# Substitutions in a nanobody against the Providencia chaperone FimC

The target is the chaperone protein FimC from Providencia: MKKLTQLIFTIPLLAANFAAHSAGLHLEQTRLIINNANPDTTFTVVNDDSFPYLIQATVTNTIEGEKSSQVEVNPPLFGLDANSKFSPQVLLKEKNKLPSDTESLFFLSTRAIPAHKRSNDRSKNNKQIITMNIIIKVIYRPSHLAVPNNQIFQKVTLSKKDAQWQFDNPTPYYVTLVKIKLNQHDYGNSLILPPLSRMPLSEAPRNITHASWQVVNDYGGLSKVLTYPVSAGNNQ

The starting binder is a nanobody (VHH): DVQLVESGGGLVQPGGSLRLSCAASESFFRHNLSAWYRQGPGEQRELVAVILKSGAEFYADSVKGRFTISRDNAKNMVYLLMSNLRPEDTAVYYCNRDGQEPWGQGTQVTVSS

Folding the sequences together gives this model.
């Protein structure tokens, strides 16, 4: 099973990490959109816990990959006091090396290390140092591309070609599909469809008579339910 | 405008101790944190220890219990006390404030029997 096709780790990791650490530390954003007109933006790290964190923030080309040379965080290392928040910048450095006609995808990894107090005893806390790593998408969108909407999302199709079911993304956008159902069964994974791409479905039924999915928008919300075959009664 | 000068490195036997010092400008100490990094041969620079303005301390797992970071605001100094040194602690050690330029020349620590 290819881990690189799981560019969707952001959603499951955020949920698991928040549950593990009592939801005191979080990001206000679930993704960032940067473009030529606004080559830098901010994200906000919120500490609702009663102790400080050390925050390491890095932009990478893949979830497990190398530090990006095109997008970076300033500052990449900062302390975050109890009951406070801070908004680092995400900066586009080398925009002329990115495609001018399609989106580019990066990942912001925010690693949070809770404070290690000067010990007045050597209590062996079983949960004393739980490092959280919150990963969200950073999308570079060329300025001539509009904010994608349902009309754009509807261009994604599901079809069978040479006995293989696949999603086709003919758009210049990264399109994240969630809540995928095939013949009333949950597919179980979300999919990130790169611009101008086709993605074969692994472990799909031989025949799909009905499917449904939703798309994650720029704000982390969900589109209307999209279907295969396309439903005429849902168009409004 | 920011000057960082690391010192206190040297050759030491396994199990030995060293104290590294970082002399910095006053503007360095107005930052939220001070940090020590190290870079071994052929390796990337890695974070070793951090002290926040609040006094909170953070350590890499590989050095917990052996290294202690401290700062002296009156002298504009940051220290790294290293004890129970191991061969894998051999590196050039750098102080820094947020992982960005500028970097000092660093100070070499060599742990060898």
């Amino acid at each position: 099973m290819k881990k690189l096709t799981q560019l969707i780790f952001t959603i499951p990791l955020l949920a698991a990490n928040f549950a593990a650490h009592s939801a005191g530390l979080h990001l206000e954003q679930t993704r960032l959109i940067i473009n030529n007109a606004n080559p830098d933006t901010t994200f906000t790290v919120v500490n609702d816990d009663s102790f400080p964190y050390l925050i390491q923030a890095t932009v990478t080309n893949t979830i497990e990959g190398e530090k990006s040379s095109q997008v970076e965080v300033n500052p990449p290392l900062f302390g975050l006091d109890a009951n406070s928040k801070f908004s680092p910048q995400v900066l586009l450095k080398e925009k002329n090396k990115l495609p001018s006609d399609t989106e580019s995808l990066f990942f912001l990894s925010t690693r949070a290390i809770p404070a290690h107090k000067r010990s007045n005893d050597r209590s062996k806390n079983n949960k004393q140092i739980i490092t959280m790593n919150i990963i969200i998408k950073v999308i570079y969108r060329p300025s001539h591309l509009a904010v994608p909407n349902n009309q754009i999302f509807q261009k994604v199709t599901l079809s069978k070609k040479d006995a293989q079911w696949q999603f086709d993304n003919p758009t210049p956008y990264y399109v994240t599909l969630v809540k995928i159902k095939l013949n009333q069964h949950d597919y179980g994974n979300s999919l990130i469809l790169p611009p101008l791409s086709r993605m074969p479905l692994s472990e799909a039924p031989r025949n799909i008579t009905h499917a449904s999915w939703q798309v994650v928008n720029d704000y982390g919300g969900l589109s209307k339910v999209l279907t295969y075959p396309v439903s005429a009664g849902n168009n409004q | 405008d920011v000057q960082l000068v690391e010192s206190g490195g040297g050759l030491v036997q396994p199990g030995g101790s060293l104290r590294l010092s970082c002399a910095a400008s006053e503007s360095f100490f107005r930052h939220n944190l001070s940090a020590w990094y190290r870079q071994g041969p052929g390796e990337q620079r890695e974070l070793v220890a951090v002290i926040l303005k609040s006094g909170a301390e953070f350590y890499a797992d590989s050095v917990k219990g052996r290294f202690t970071i401290s700062r002296d605001n009156a002298k504009n100094m940051v220290y790294l006390l290293m004890s129970n040194l191991r061969p894998e602690d051999t590196a050039v050690y750098y102080c820094n404030r947020d992982g960005q330029e500028p970097w000092g020349q660093g100070t070499q620590v060599t742990v060898s029997s």

Numbering runs sequentially along each chain and follows no antibody scheme. Every structure and binding outcome here comes from computation, and none has been measured.

The site is a set of FimC strands and their adjoining loops. Binder F58, in CDR2, rests on a largely nonpolar patch of target Y53, L54, I113, P114 and A115. Nearby, binder V50 meets target L54, and binder E57 forms a salt bridge with target R118.

Along the target's L77–G79 strand, binder L33 in CDR1 covers L77 and F78, framework L47 meets L77, and binder L52 lies against G79. Binder N32 hydrogen-bonds to the backbone of that glycine. In CDR3, Q100 hydrogen-bonds to target N74 and leans on target P76.

Each round modifies the template, meaning the best design so far.

## Round 1: E57D, F58W, D98Y

This combination impairs predicted binding. Binder D57 keeps the salt bridge to target R118 and adds a backbone hydrogen bond with target H116. In CDR3, Y98 rests on target P75, which D98 only grazes. However, W58 retains just L54 and I113 of the target patch. The larger indole may fit poorly, though its effect is not isolated. The starting design stays the template.

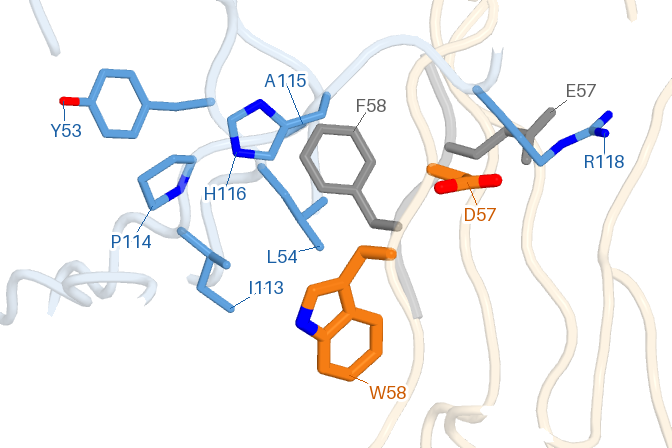
F58W and E57D, with old side chains in gray, new ones in orange, and target residues including L54, I113 and R118 in blue. These views use one predicted model apiece and draw its polar contacts as dashes; the text goes by what most predictions agree on, which may be fewer bonds.

## Round 2: L33E, E57H, F58I

In complex with FimC, this variant shows a large drop in predicted affinity. No reliable pose emerges, so there are no new contacts to read. One plausible cost is that E33 puts a charge where leucine covers the hydrophobic target residues L77 and F78. The binder also gives up its acid at 57 and its ring at 58.

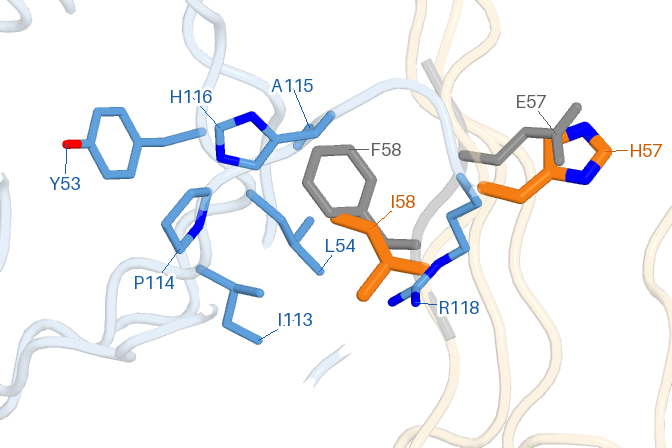
F58I and E57H beside target Y53, L54, I113 and R118.

## Round 3: S54N, E57R, F58M

With these CDR2 substitutions, the interface is predicted to bind worse. Binder 54 trades a glancing contact with target D81 for equally faint ones with target P52, A115 and K117. R57 loses the salt bridge to target R118, now a like charge, and only brushes target S119. M58 holds target L54, I113 and A115 but misses Y53 and P114.

Elsewhere, binder L52 leaves target G79. Gains such as a backbone hydrogen bond between binder D98 and target L77 apparently do not compensate.

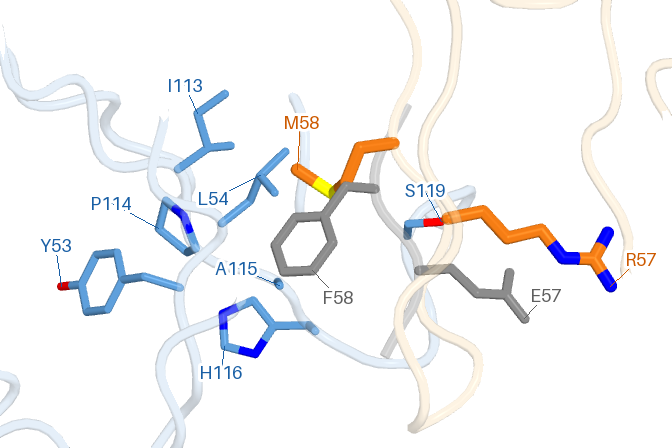
F58M and E57R with target L54, I113, A115 and S119.

## Round 4: L33H, F58M, D98V

One would expect this variant to bind far more weakly than the template. The complex cannot be placed with confidence. Histidine is more polar and rigid than binder L33 and may suit target L77 and F78 poorly, but the changes at binder 58 and 98 could also contribute.

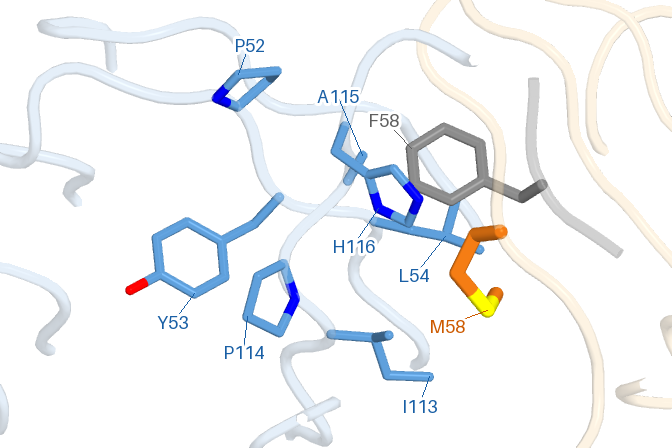
F58M among target Y53, L54, I113, P114 and A115.

## Round 5: N32L, L52F, S54D

Predicted binding after these substitutions is far worse than the template's. Without a dependable pose, the old contacts offer the only clues. Binder L32 has no side-chain amide to bond to the target G79 backbone, F52 may crowd that same glycine, and D54 brings negative charge near target D81.

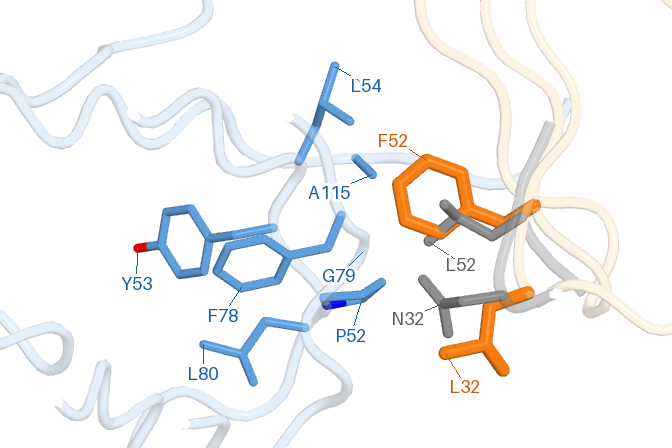
L52F and N32L near target F78, G79 and L80.

## Round 6: N32A, E57V, F58I

This set severely impairs modelled binding. Binder A32 loses the hydrogen bond to target G79, and the pose shifts. V57 still touches target R118 and gains a backbone hydrogen bond with target H116, but it cannot form a salt bridge. I58 loses target Y53 and P114.

New contacts join binder A56, D98 and Q100 to target A115, L77 and P75, respectively. They seem to be worth less than the interactions given up.

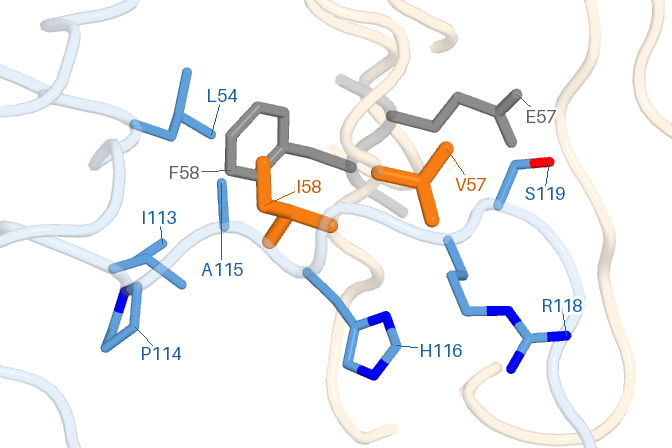
F58I and E57V with target L54, I113, H116 and R118.

## Round 7: L33Y, E57D, D98K

For the complex, this is computed to be a strongly affinity-reducing change. No trustworthy binding geometry results. Tyrosine may be too bulky for the space binder L33 fills against target L77 and F78, while K98 reverses a charge near target P75–L77. E57D still allows a pose in round 1, so the other two are likelier suspects.

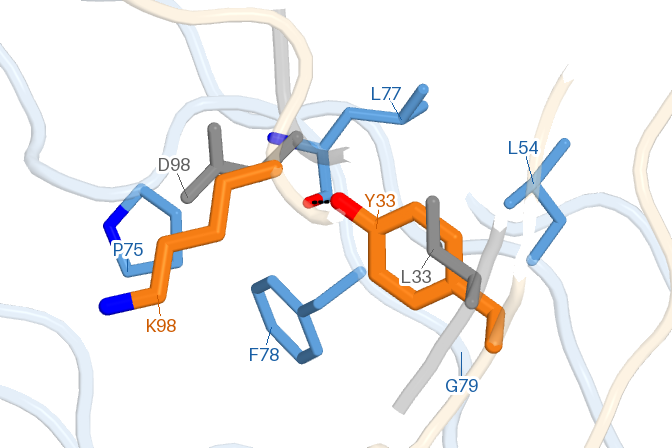
L33Y and D98K near target P75, L77 and F78.

## Round 8: L33S, A35Y, F58H

This variant's interface is predicted to bind far worse. Again, its placement is uncertain. Serine removes most of the nonpolar surface at binder 33, and histidine makes the ring at 58 more polar. In CDR1, Y35 adds bulk where alanine just reaches target L77. Any of these could disturb the packing, and the starting design remains the template.

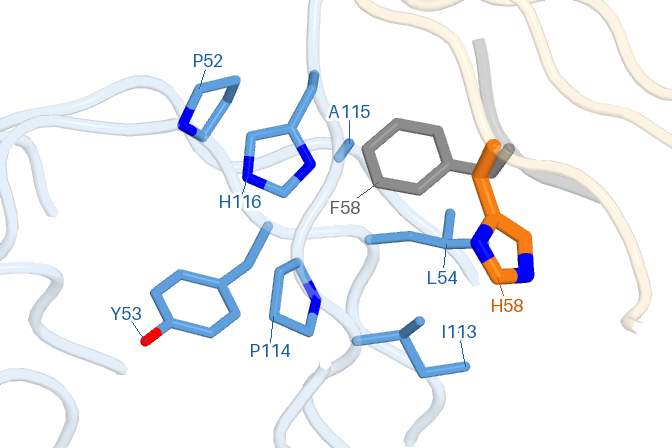
F58H beside target Y53, L54, I113 and A115.

## Round 9: D98N, G99P, Q100L

One would expect this CDR3 variant to bind more tightly than the template. Where D98 only skims the surface, N98 hydrogen-bonds to target N74 and rests on target P75. P99 meets target P76, whereas glycine has no stable contact. L100 gives up glutamine's hydrogen bond but lies against target E72, N74 and P76.

In effect, the bond to N74 passes from binder 100 to 98 while packing broadens. Proline may also stiffen the loop. The substitutions share the credit, and all three enter the template.

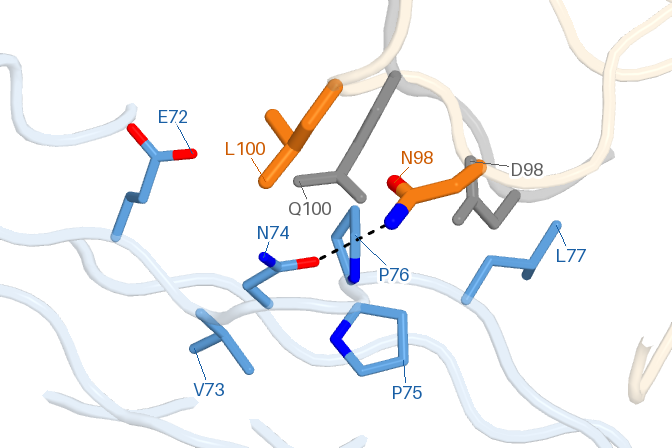
Q100L and D98N along target E72–L77.

## Round 10: V50L, E57D, F58Y

Computed binding after these substitutions falls below that of the new template. Binder L50 reaches target L77 as well as L54. D57 forms a salt bridge with target R118, while E57 has no steady partner in this template. Y58, however, loses target Y53, P114 and A115.

The pose shifts too: binder N32 swaps its hydrogen bond from target G79 to D81, and binder L47 leaves target L77. Added bulk at 50 or 58 may be displacing the nanobody. The set is dropped.

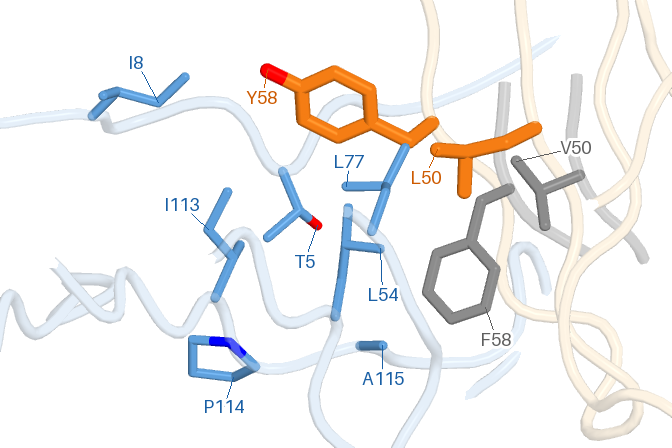
F58Y and V50L with target L54, L77 and I113.

## Round 11: F29L, H31F, S34I

This CDR1 set improves predicted binding. None of these positions makes a lasting target contact before or after, so the contacts do not explain the gain. An effect on loop shape or internal packing is possible. All three substitutions are carried forward.

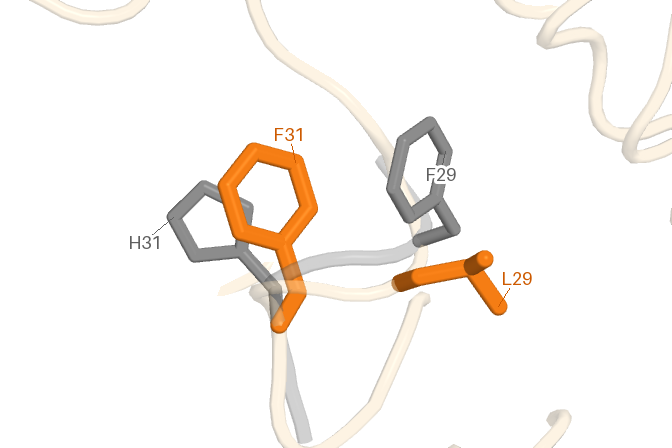
F29L and H31F, with no target residue near enough to draw.

## Round 12: N32H, A56F, P99F

In the modelled complex, these changes greatly reduce affinity. The template's N32 lies against target F78 and G79 and bonds to the G79 backbone, and H32 keeps none of this. In CDR2, F56 adds target A115 and K117 to alanine's contact with P52. F99 still meets target P76.

The pose moves, and binder E57 regains its salt bridge. Binder N98 switches its hydrogen bond from target N74 to the L77 backbone, and binder L100 loses target E72 and N74. The larger side chains may gain local contact at the expense of overall fit. The template is unchanged.

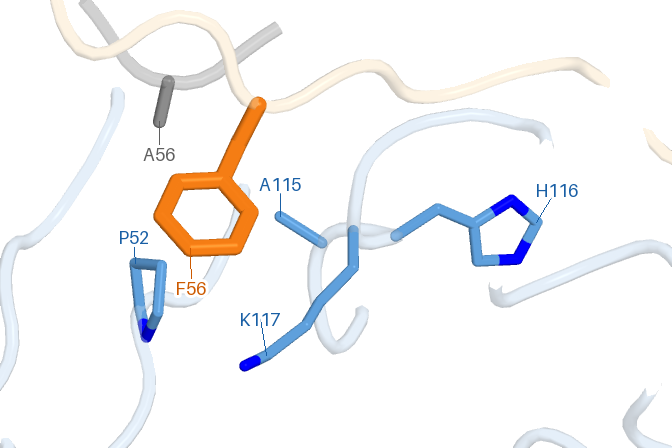
A56F beside target P52, A115, H116 and K117.

## Round 13: L52E, F58Y, L100I

For this variant, the interface is expected to bind far worse. Binder E52 hardly reaches target G79, and the beta-branched I100 keeps only target P76. As the pose shifts, binder N32 loses its bond to G79, and both N32 and L33 lose target F78.

This time Y58 covers the whole nonpolar patch, so the charge at 52 or the altered shape at 100 seems the likelier cause. None of the set is kept.

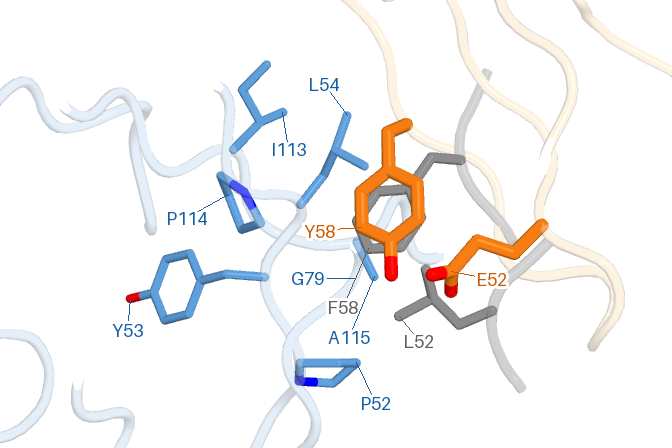
F58Y and L52E with target Y53, L54, G79 and I113.

## Round 14: I34A, P99E, L100D

One would expect weaker binding from this variant than from the template. Binder 34 still has no stable target contact, and E99 maintains the contact with target P76. D100 loses all of leucine's packing, perhaps because a short acid is unwelcome near target E72. Binder N98 also loses its bond to target N74, and binder F58 leaves target Y53. The template stands.

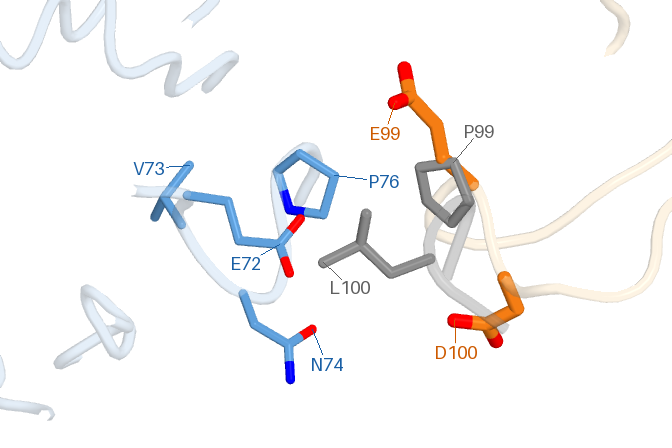
L100D and P99E near target E72, V73, N74 and P76.

## The final design

The best design is the round 11 template, carrying F29L, H31F, S34I, D98N, G99P and Q100L. It is predicted to bind far better than the start, with a confidently modelled interface.

Its sequence is: DVQLVESGGGLVQPGGSLRLSCAASESFLRFNLIAWYRQGPGEQRELVAVILKSGAEFYADSVKGRFTISRDNAKNMVYLLMSNLRPEDTAVYYCNRNPLEPWGQGTQVTVSS

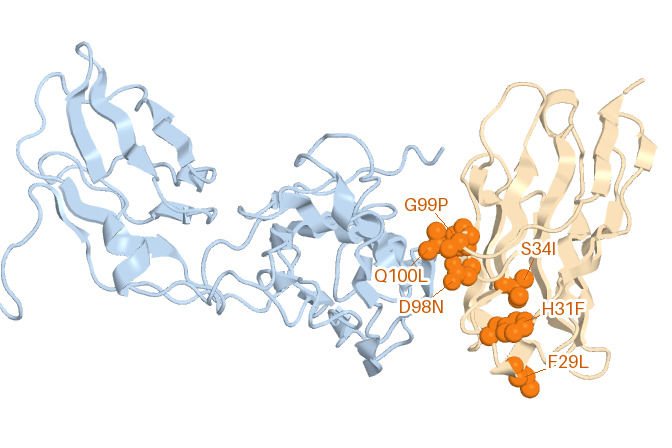
The final complex, with the target in pale blue, the binder in pale orange, and side chains that differ from the start as orange spheres.

## What FimC wants from a binder

Because substitutions always come in groups here, preferences at single positions are inferences. Along target L77–G79, the predictions favor asparagine at binder 32 for the backbone hydrogen bond, with leucines at 33, 47 and 52. On the patch around target L54 and I113, they favor phenylalanine at binder 58, supported by V50. Every set that replaces N32, L33, L52 or F58 fares worse.

Against target E72–P76, they favor a neutral CDR3 segment: a hydrogen-bonding amide at 98, proline at 99 and leucine at 100. Binder L29, F31 and I34 are favored as a group, without steady target contact.

The predictions argue against polar or bulky replacements at binder 33, acids at 52 and 100, and gaining peripheral contacts, such as the salt bridge to target R118, at the cost of the hydrogen bonds to target G79 and N74.